The binder covers a mostly strand-built surface of an EfeO-type cupredoxin-like domain-containing protein from Archangium. This surface offers exposed backbone for hydrogen bonding, nonpolar side chains to rest against, and acidic residues.

Target sequence: MKTLLMGALTALTLAAAPAQKSGVRTVEITVTSKGFEPANVTVKAGHTVRLVITRKTAKTCATEIILDDLGINQPLPLDTPVTLEFTPSESGTLRYACAMDHIGGIVTIQ

Starting minibinder, 86 residues: SRYRVEVEPLPYQNRPPQKIEVQRVEILDAEAKKGRRRVRLLLRLKGADGDPVEQRLNLVVGQPLVFTVPQDGKVLRVRVTLEEIN

All structures and binding outcomes here come from computation, and none from experiment.

At the start, binder Asn58, Val66 and Thr68 hydrogen-bond to the target's backbone, binder Leu57 and Leu65 lean on target Ile72, and binder Arg38 forms a salt bridge with target Glu90. Each mutant is made from, and compared with, the best design so far, called the parent.

The first mutant, Arg24Glu, is predicted to destabilize the complex severely. Binder Arg24, on strand 2, has no lasting contact with the target, and the mutant cannot be placed reliably. The contacts don't explain the cost of this charge reversal, and the starting design remains the parent.

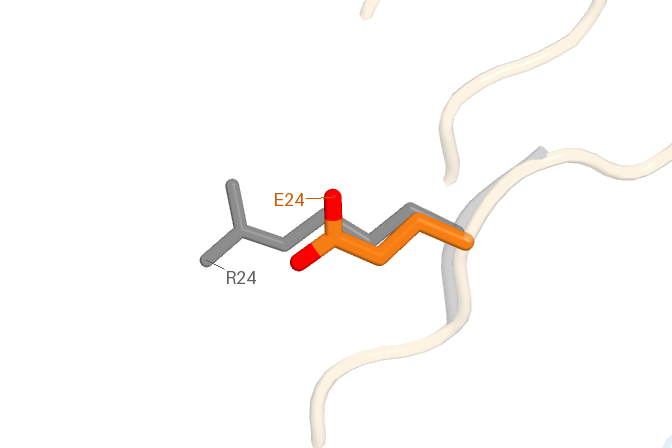
Arg24Glu overlaid on the parent's pose, with the old side chain gray and the new one orange; target residues, blue in the close-ups, are too distant to appear here. In every panel, a dashed line is a polar contact in that particular model; some don't hold up in repeat predictions, and the text doesn't count them.

With Val7Tyr, computed binding goes down. Binder Val7, on strand 1, has no regular partner on the target, and the mutant's placement is uncertain. A bulky ring might disturb the binder's own packing, but that is a guess.

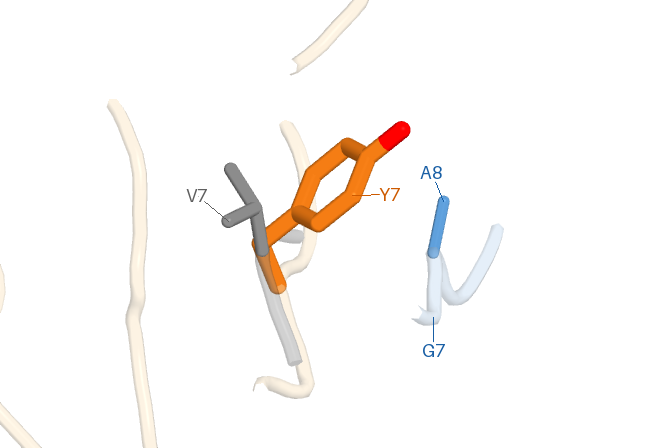
Val7Tyr overlaid on the parent's pose, with target Gly7 and Ala8.

Tyr12His with Glu26Val is predicted to destabilize the complex. Binder Tyr12 reaches from a loop to hydrogen-bond with the backbone of target Pro81, while Glu26 on strand 2 makes no consistent contact. The shorter histidine may miss that bond, though there is no dependable mutant structure and either change could be responsible.

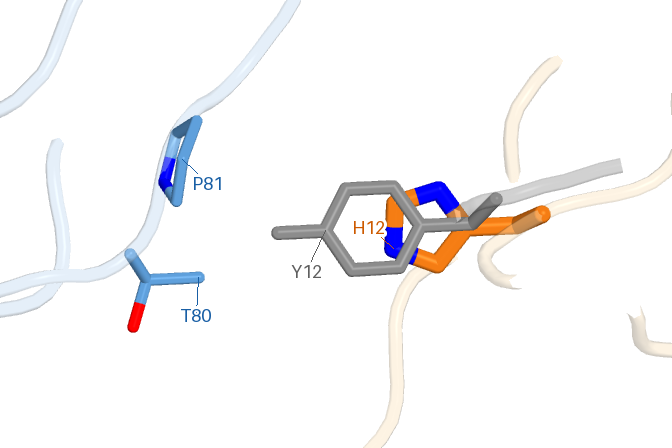
Tyr12His with target Thr80 and Pro81.

Combining Glu26Gln and Leu65Tyr sends computed binding down sharply. Of these binder positions, only Leu65 on strand 5 engages the target, at Ile72. A larger ring with a polar tip may fit that nonpolar spot poorly, but no clear binding mode emerges and the changes are not separated.

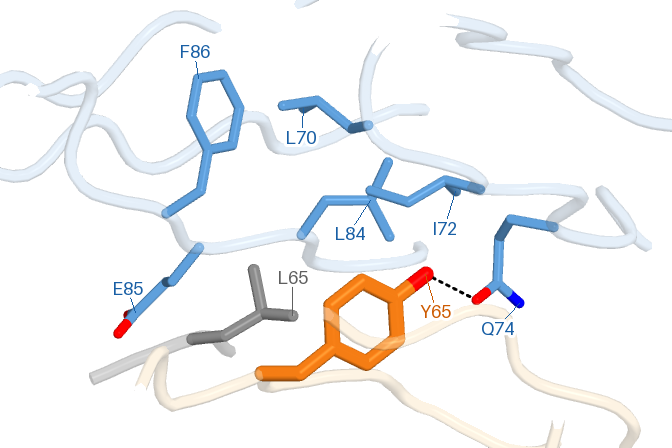
Leu65Tyr among target Leu70, Ile72, Gln74, Leu84, Glu85 and Phe86.

For Ile85Glu, computed binding falls. The change puts a charge in a loop near the binder's C-terminus, where isoleucine has no persistent hold on the target. The mutant's position is unresolved, and the contacts offer no explanation.

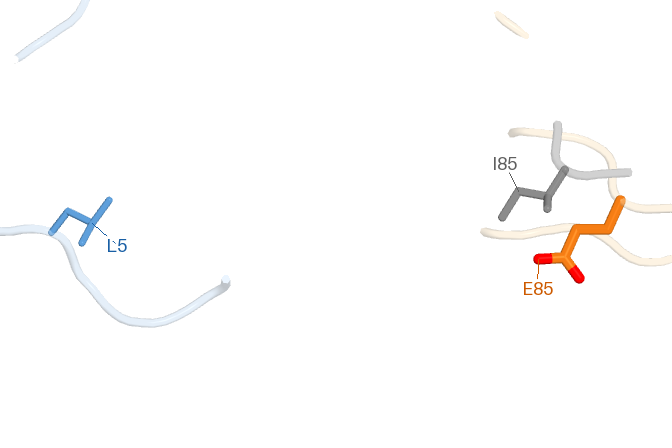
Ile85Glu with target Leu5.

Glu8Gln plus Arg56Gln is predicted to destabilize the complex greatly. In the parent, Glu8 on strand 1 grazes target Leu9, and Arg56 on strand 4 brushes target Leu70, Gly71 and Ile72. Losing a positive charge near an acidic surface could matter, but a double mutant with no trustworthy placement cannot establish that.

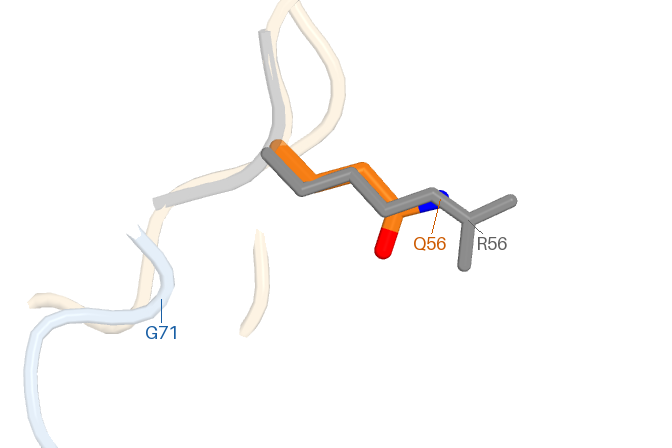
Arg56Gln beside target Gly71.

Phe67Trp alone drives computed binding far down. Binder Phe67, on strand 5, lies lightly against target Ile72, Gln74, Thr83 and Leu84, and the mutant finds no convincing bound arrangement. Both neighbouring binder residues hydrogen-bond to the target, so a differently shaped side chain here may upset their alignment.

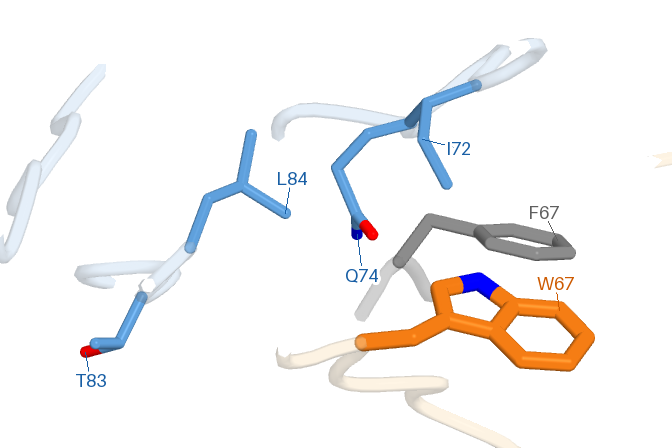
Phe67Trp with target Ile72, Gln74, Thr83 and Leu84.

Gln63Arg and Phe67Met together are predicted to destabilize the complex strongly. Binder Gln63, in a loop, only skims target Thr87 and Ser89, and the mutant's contacts cannot be assigned. Methionine keeps position 67 nonpolar but gives up the flat, rigid ring, which may matter, although the new arginine could also contribute.

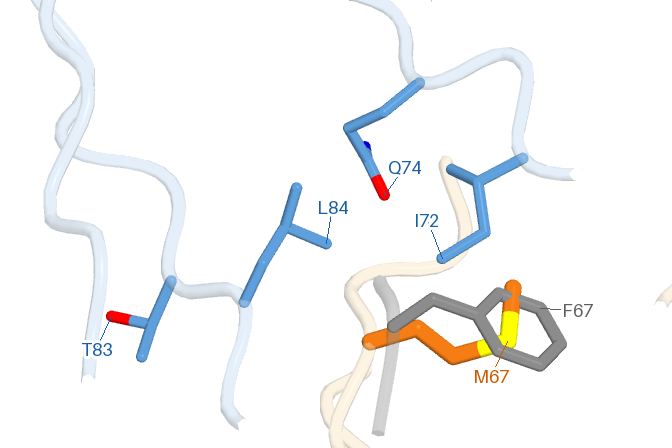
Phe67Met facing target Ile72, Gln74, Thr83 and Leu84.

With Phe67Lys, computed binding drops steeply. No reliable complex results, but lysine would bring a charge near target Ile72 and Leu84. Taken together, the replacements suggest that phenylalanine's size and shape matter more than its light contacts imply.

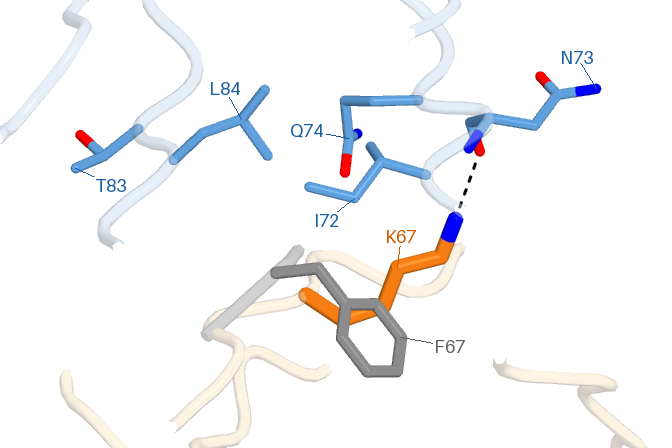
Phe67Lys with target Ile72, Asn73, Gln74, Thr83 and Leu84.

Glu31Lys with Pro70Phe is predicted to stabilize the complex, and this mutant becomes the parent. Binder position 31, on strand 2, has no settled target contact before or after. On strand 5, Pro70 rests on target Pro75 and Pro77, and Phe70 keeps both while also reaching Thr80 and Val82. Aromatic rings stack well on prolines, so fuller coverage of this patch is the likely reason, though neither change is tested alone.

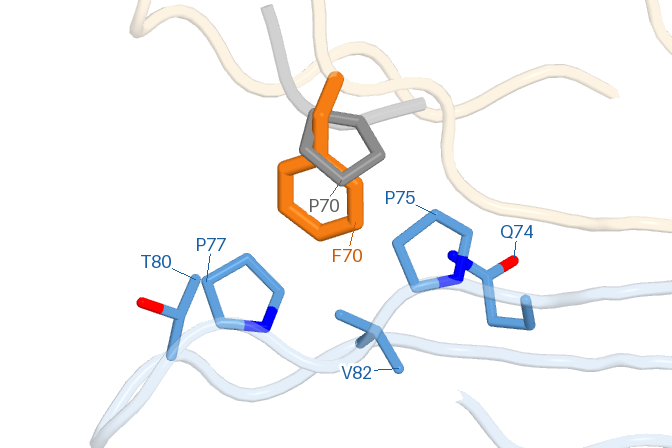
Pro70Phe with target Gln74, Pro75, Pro77, Thr80 and Val82.

Arg77Lys makes computed binding go up and is carried forward. Binder Arg77, on strand 6, sits against target Thr83 but also close to the positive charge of target Arg50. Lysine keeps the Thr83 contact without that close approach. It is still positive, so its shorter reach may be what eases the repulsion.

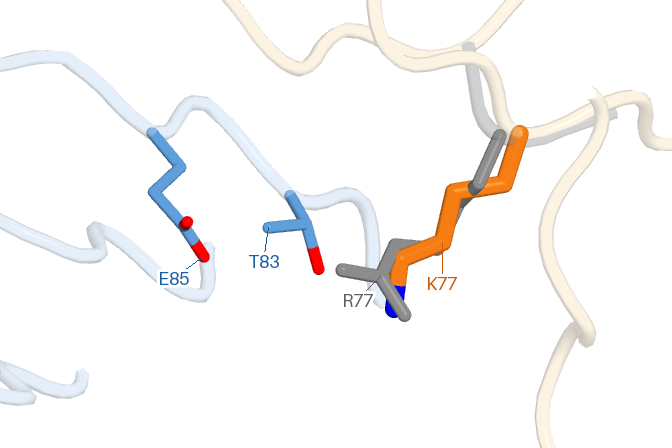
Arg77Lys with target Thr83 and Glu85.

Pairing Gln63Asn with Val66Phe is predicted to destabilize the complex heavily. Binder Gln63 is marginal to the interface in this parent, whereas Val66 on strand 5 lies against target Glu85 and pairs with it backbone to backbone. Beta-branched valine favors a strand, and a large ring may disrupt that pairing. The mutant's placement is too doubtful to confirm this or to exclude a role for Asn63.

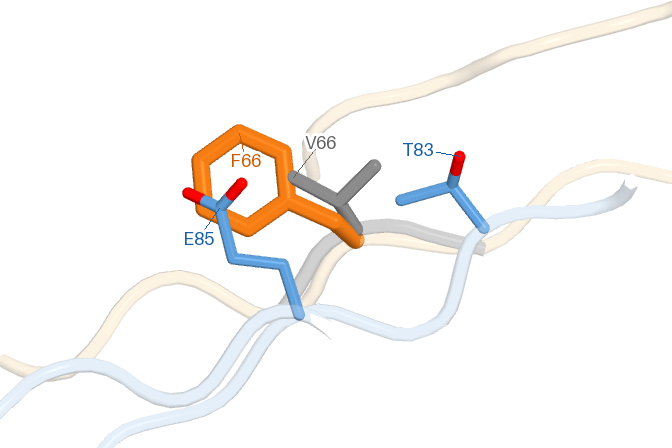
Val66Phe overlaid on the parent's pose, with target Thr83 and Glu85.

Ala30Asp plus Gln55Tyr leaves computed binding about level, so the parent stays. Binder position 30, on strand 2, has no regular partner either way, and Tyr55 on strand 4 gives up glutamine's faint contact with target Gly71, Ile72 and Asn73. Elsewhere, binder Lys34 settles against target Glu90, while binder Arg36 loses its hydrogen bond to target Ser89 and binder Asn58 its packing against target Gly71. These shifts may roughly cancel.

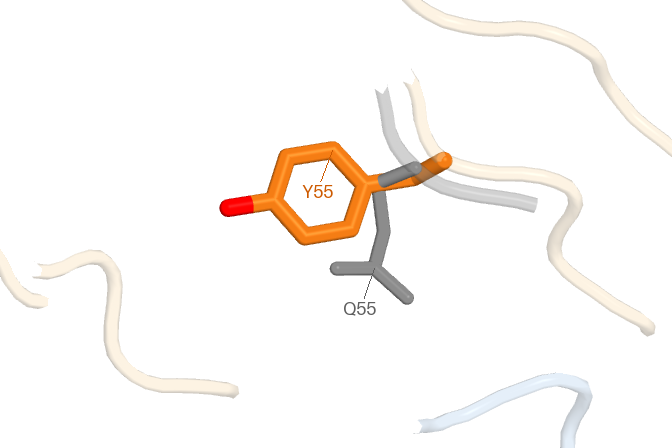
Gln55Tyr with the parent overlaid on the mutant's pose and no target residue near enough to draw.

Under Arg56Leu and Leu65Ala, computed binding plunges. In this parent, Arg56 just reaches target Gly71 and Ile72, and Leu65 has glancing contact with target Leu70, Glu85 and Phe86. The mutant has no well-defined bound position. Alanine may leave a gap beside the strand pairing, and the lost positive charge may add to the cost.

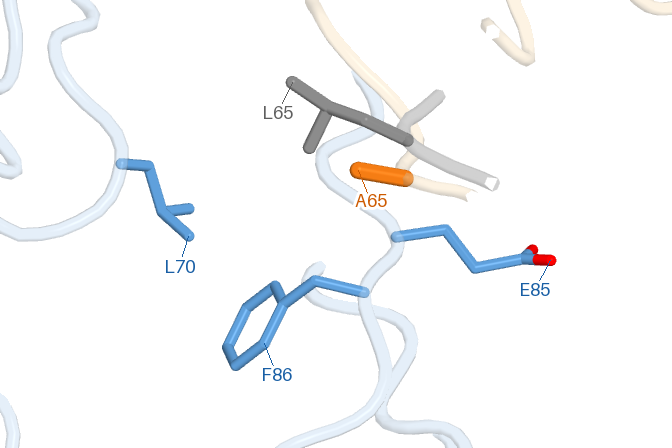
Leu65Ala overlaid on the parent's pose, with target Leu70, Glu85 and Phe86.

Arg24Glu together with Lys77Leu is predicted to stabilize the complex, and both changes enter the parent. Binder Leu77 still lies against target Thr83, Glu24 has no lasting target contact, and binder Gln63 gains a hydrogen bond to target Ser89. Leucine plausibly suits threonine's methyl group while removing positive charge from the region of target Arg50, but its effect is not isolated. Arg24Glu alone is very costly in the starting design, so its effect may depend on the surrounding sequence.

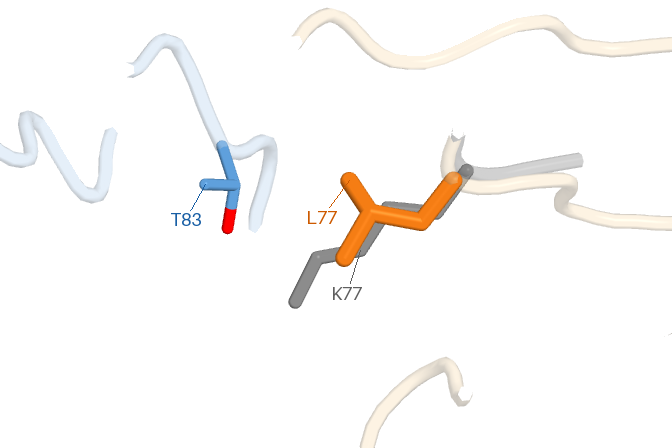
Lys77Leu beside target Thr83.

With Arg56Leu and Asn58Gln, computed binding goes down. Binder Asn58, on strand 4, hydrogen-bonds to the backbone of target Asp68, Asp69 and Leu70 and nestles against Leu70 and Gly71. Gln58 loses the Asp69 bond and the Gly71 packing, and Leu56 grazes only Gly71. Farther away, binder Arg36 lets go of target Ser89, and the salt bridge from binder Arg38 to target Glu90 breaks. Glutamine's extra methylene may shift the binder, though Leu56 could share the blame.

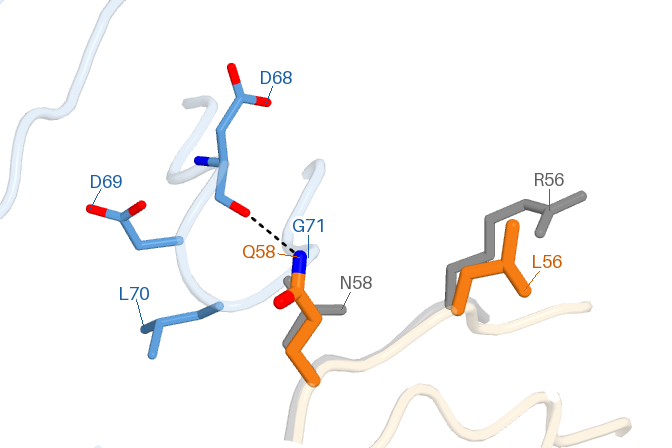
Asn58Gln and Arg56Leu with target Asp68, Asp69, Leu70 and Gly71.

Pro64Val with Leu65Asn is predicted to destabilize the complex severely. In the binder's loop, Val64 keeps proline's light touch on target Glu85 and Phe86 and extends it to Thr87. Asn65 loses leucine's packing against target Ile72 and merely skims Glu85 and Phe86. Binder Leu57 also leaves Ile72, binder Arg38 loses its salt bridge, and binder Asn58 loses its bond to target Asp68. A polar side chain probably weakens the nonpolar cluster, and removing proline may also loosen the loop.

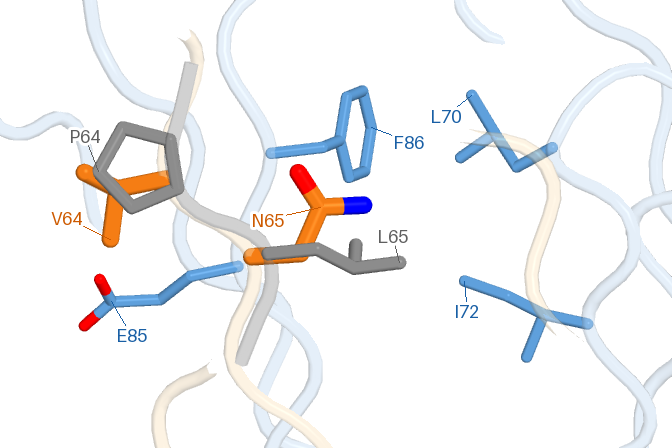
Leu65Asn and Pro64Val with target Leu70, Ile72, Glu85 and Phe86.

The best design overall carries Arg24Glu, Glu31Lys, Pro70Phe and Arg77Leu, and its computed binding is far above that of the start.

Final sequence: SRYRVEVEPLPYQNRPPQKIEVQEVEILDAKAKKGRRRVRLLLRLKGADGDPVEQRLNLVVGQPLVFTVFQDGKVLLVRVTLEEIN

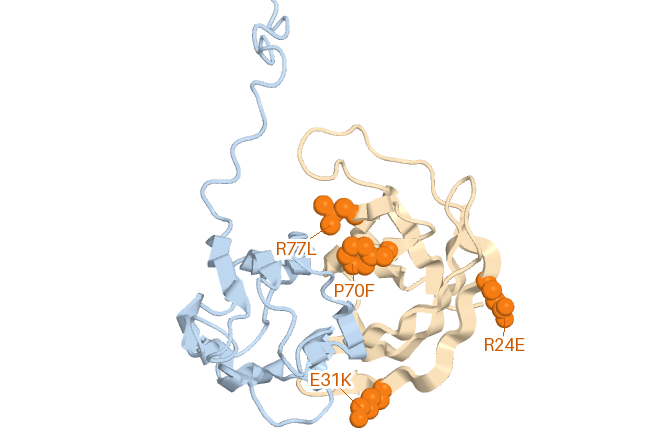
The whole final complex, with the target pale blue, the binder pale orange and the side chains that differ from the start as orange spheres.

For this target, the predictions favor a binder that satisfies exposed backbone. Binder Val66 pairs with target Glu85, Thr68 bonds to target Gln74 and Thr83, Tyr12 reaches target Pro81, and the short amide of Asn58 fits target Asp68 and Asp69. Around those bonds they favor well-fitting nonpolar side chains: leucines at binder 57 and 65 against target Ile72, phenylalanine at 67, an aromatic ring at 70 over the patch from target Pro75 to Val82, and leucine at 77 against target Thr83. At the polar edge, binder Lys34 and Arg38 complement target Glu90, while binder Arg36 and Gln63 hydrogen-bond to target Ser89.

The predictions argue against replacing binder Phe67 or placing an arginine near target Arg50. Less certainly, since the evidence comes from paired changes, they also disfavor replacing binder Leu65 or Arg56, enlarging Val66 and lengthening Asn58. Even positions with little or no target contact can lower computed binding, so they should not be assumed free to change.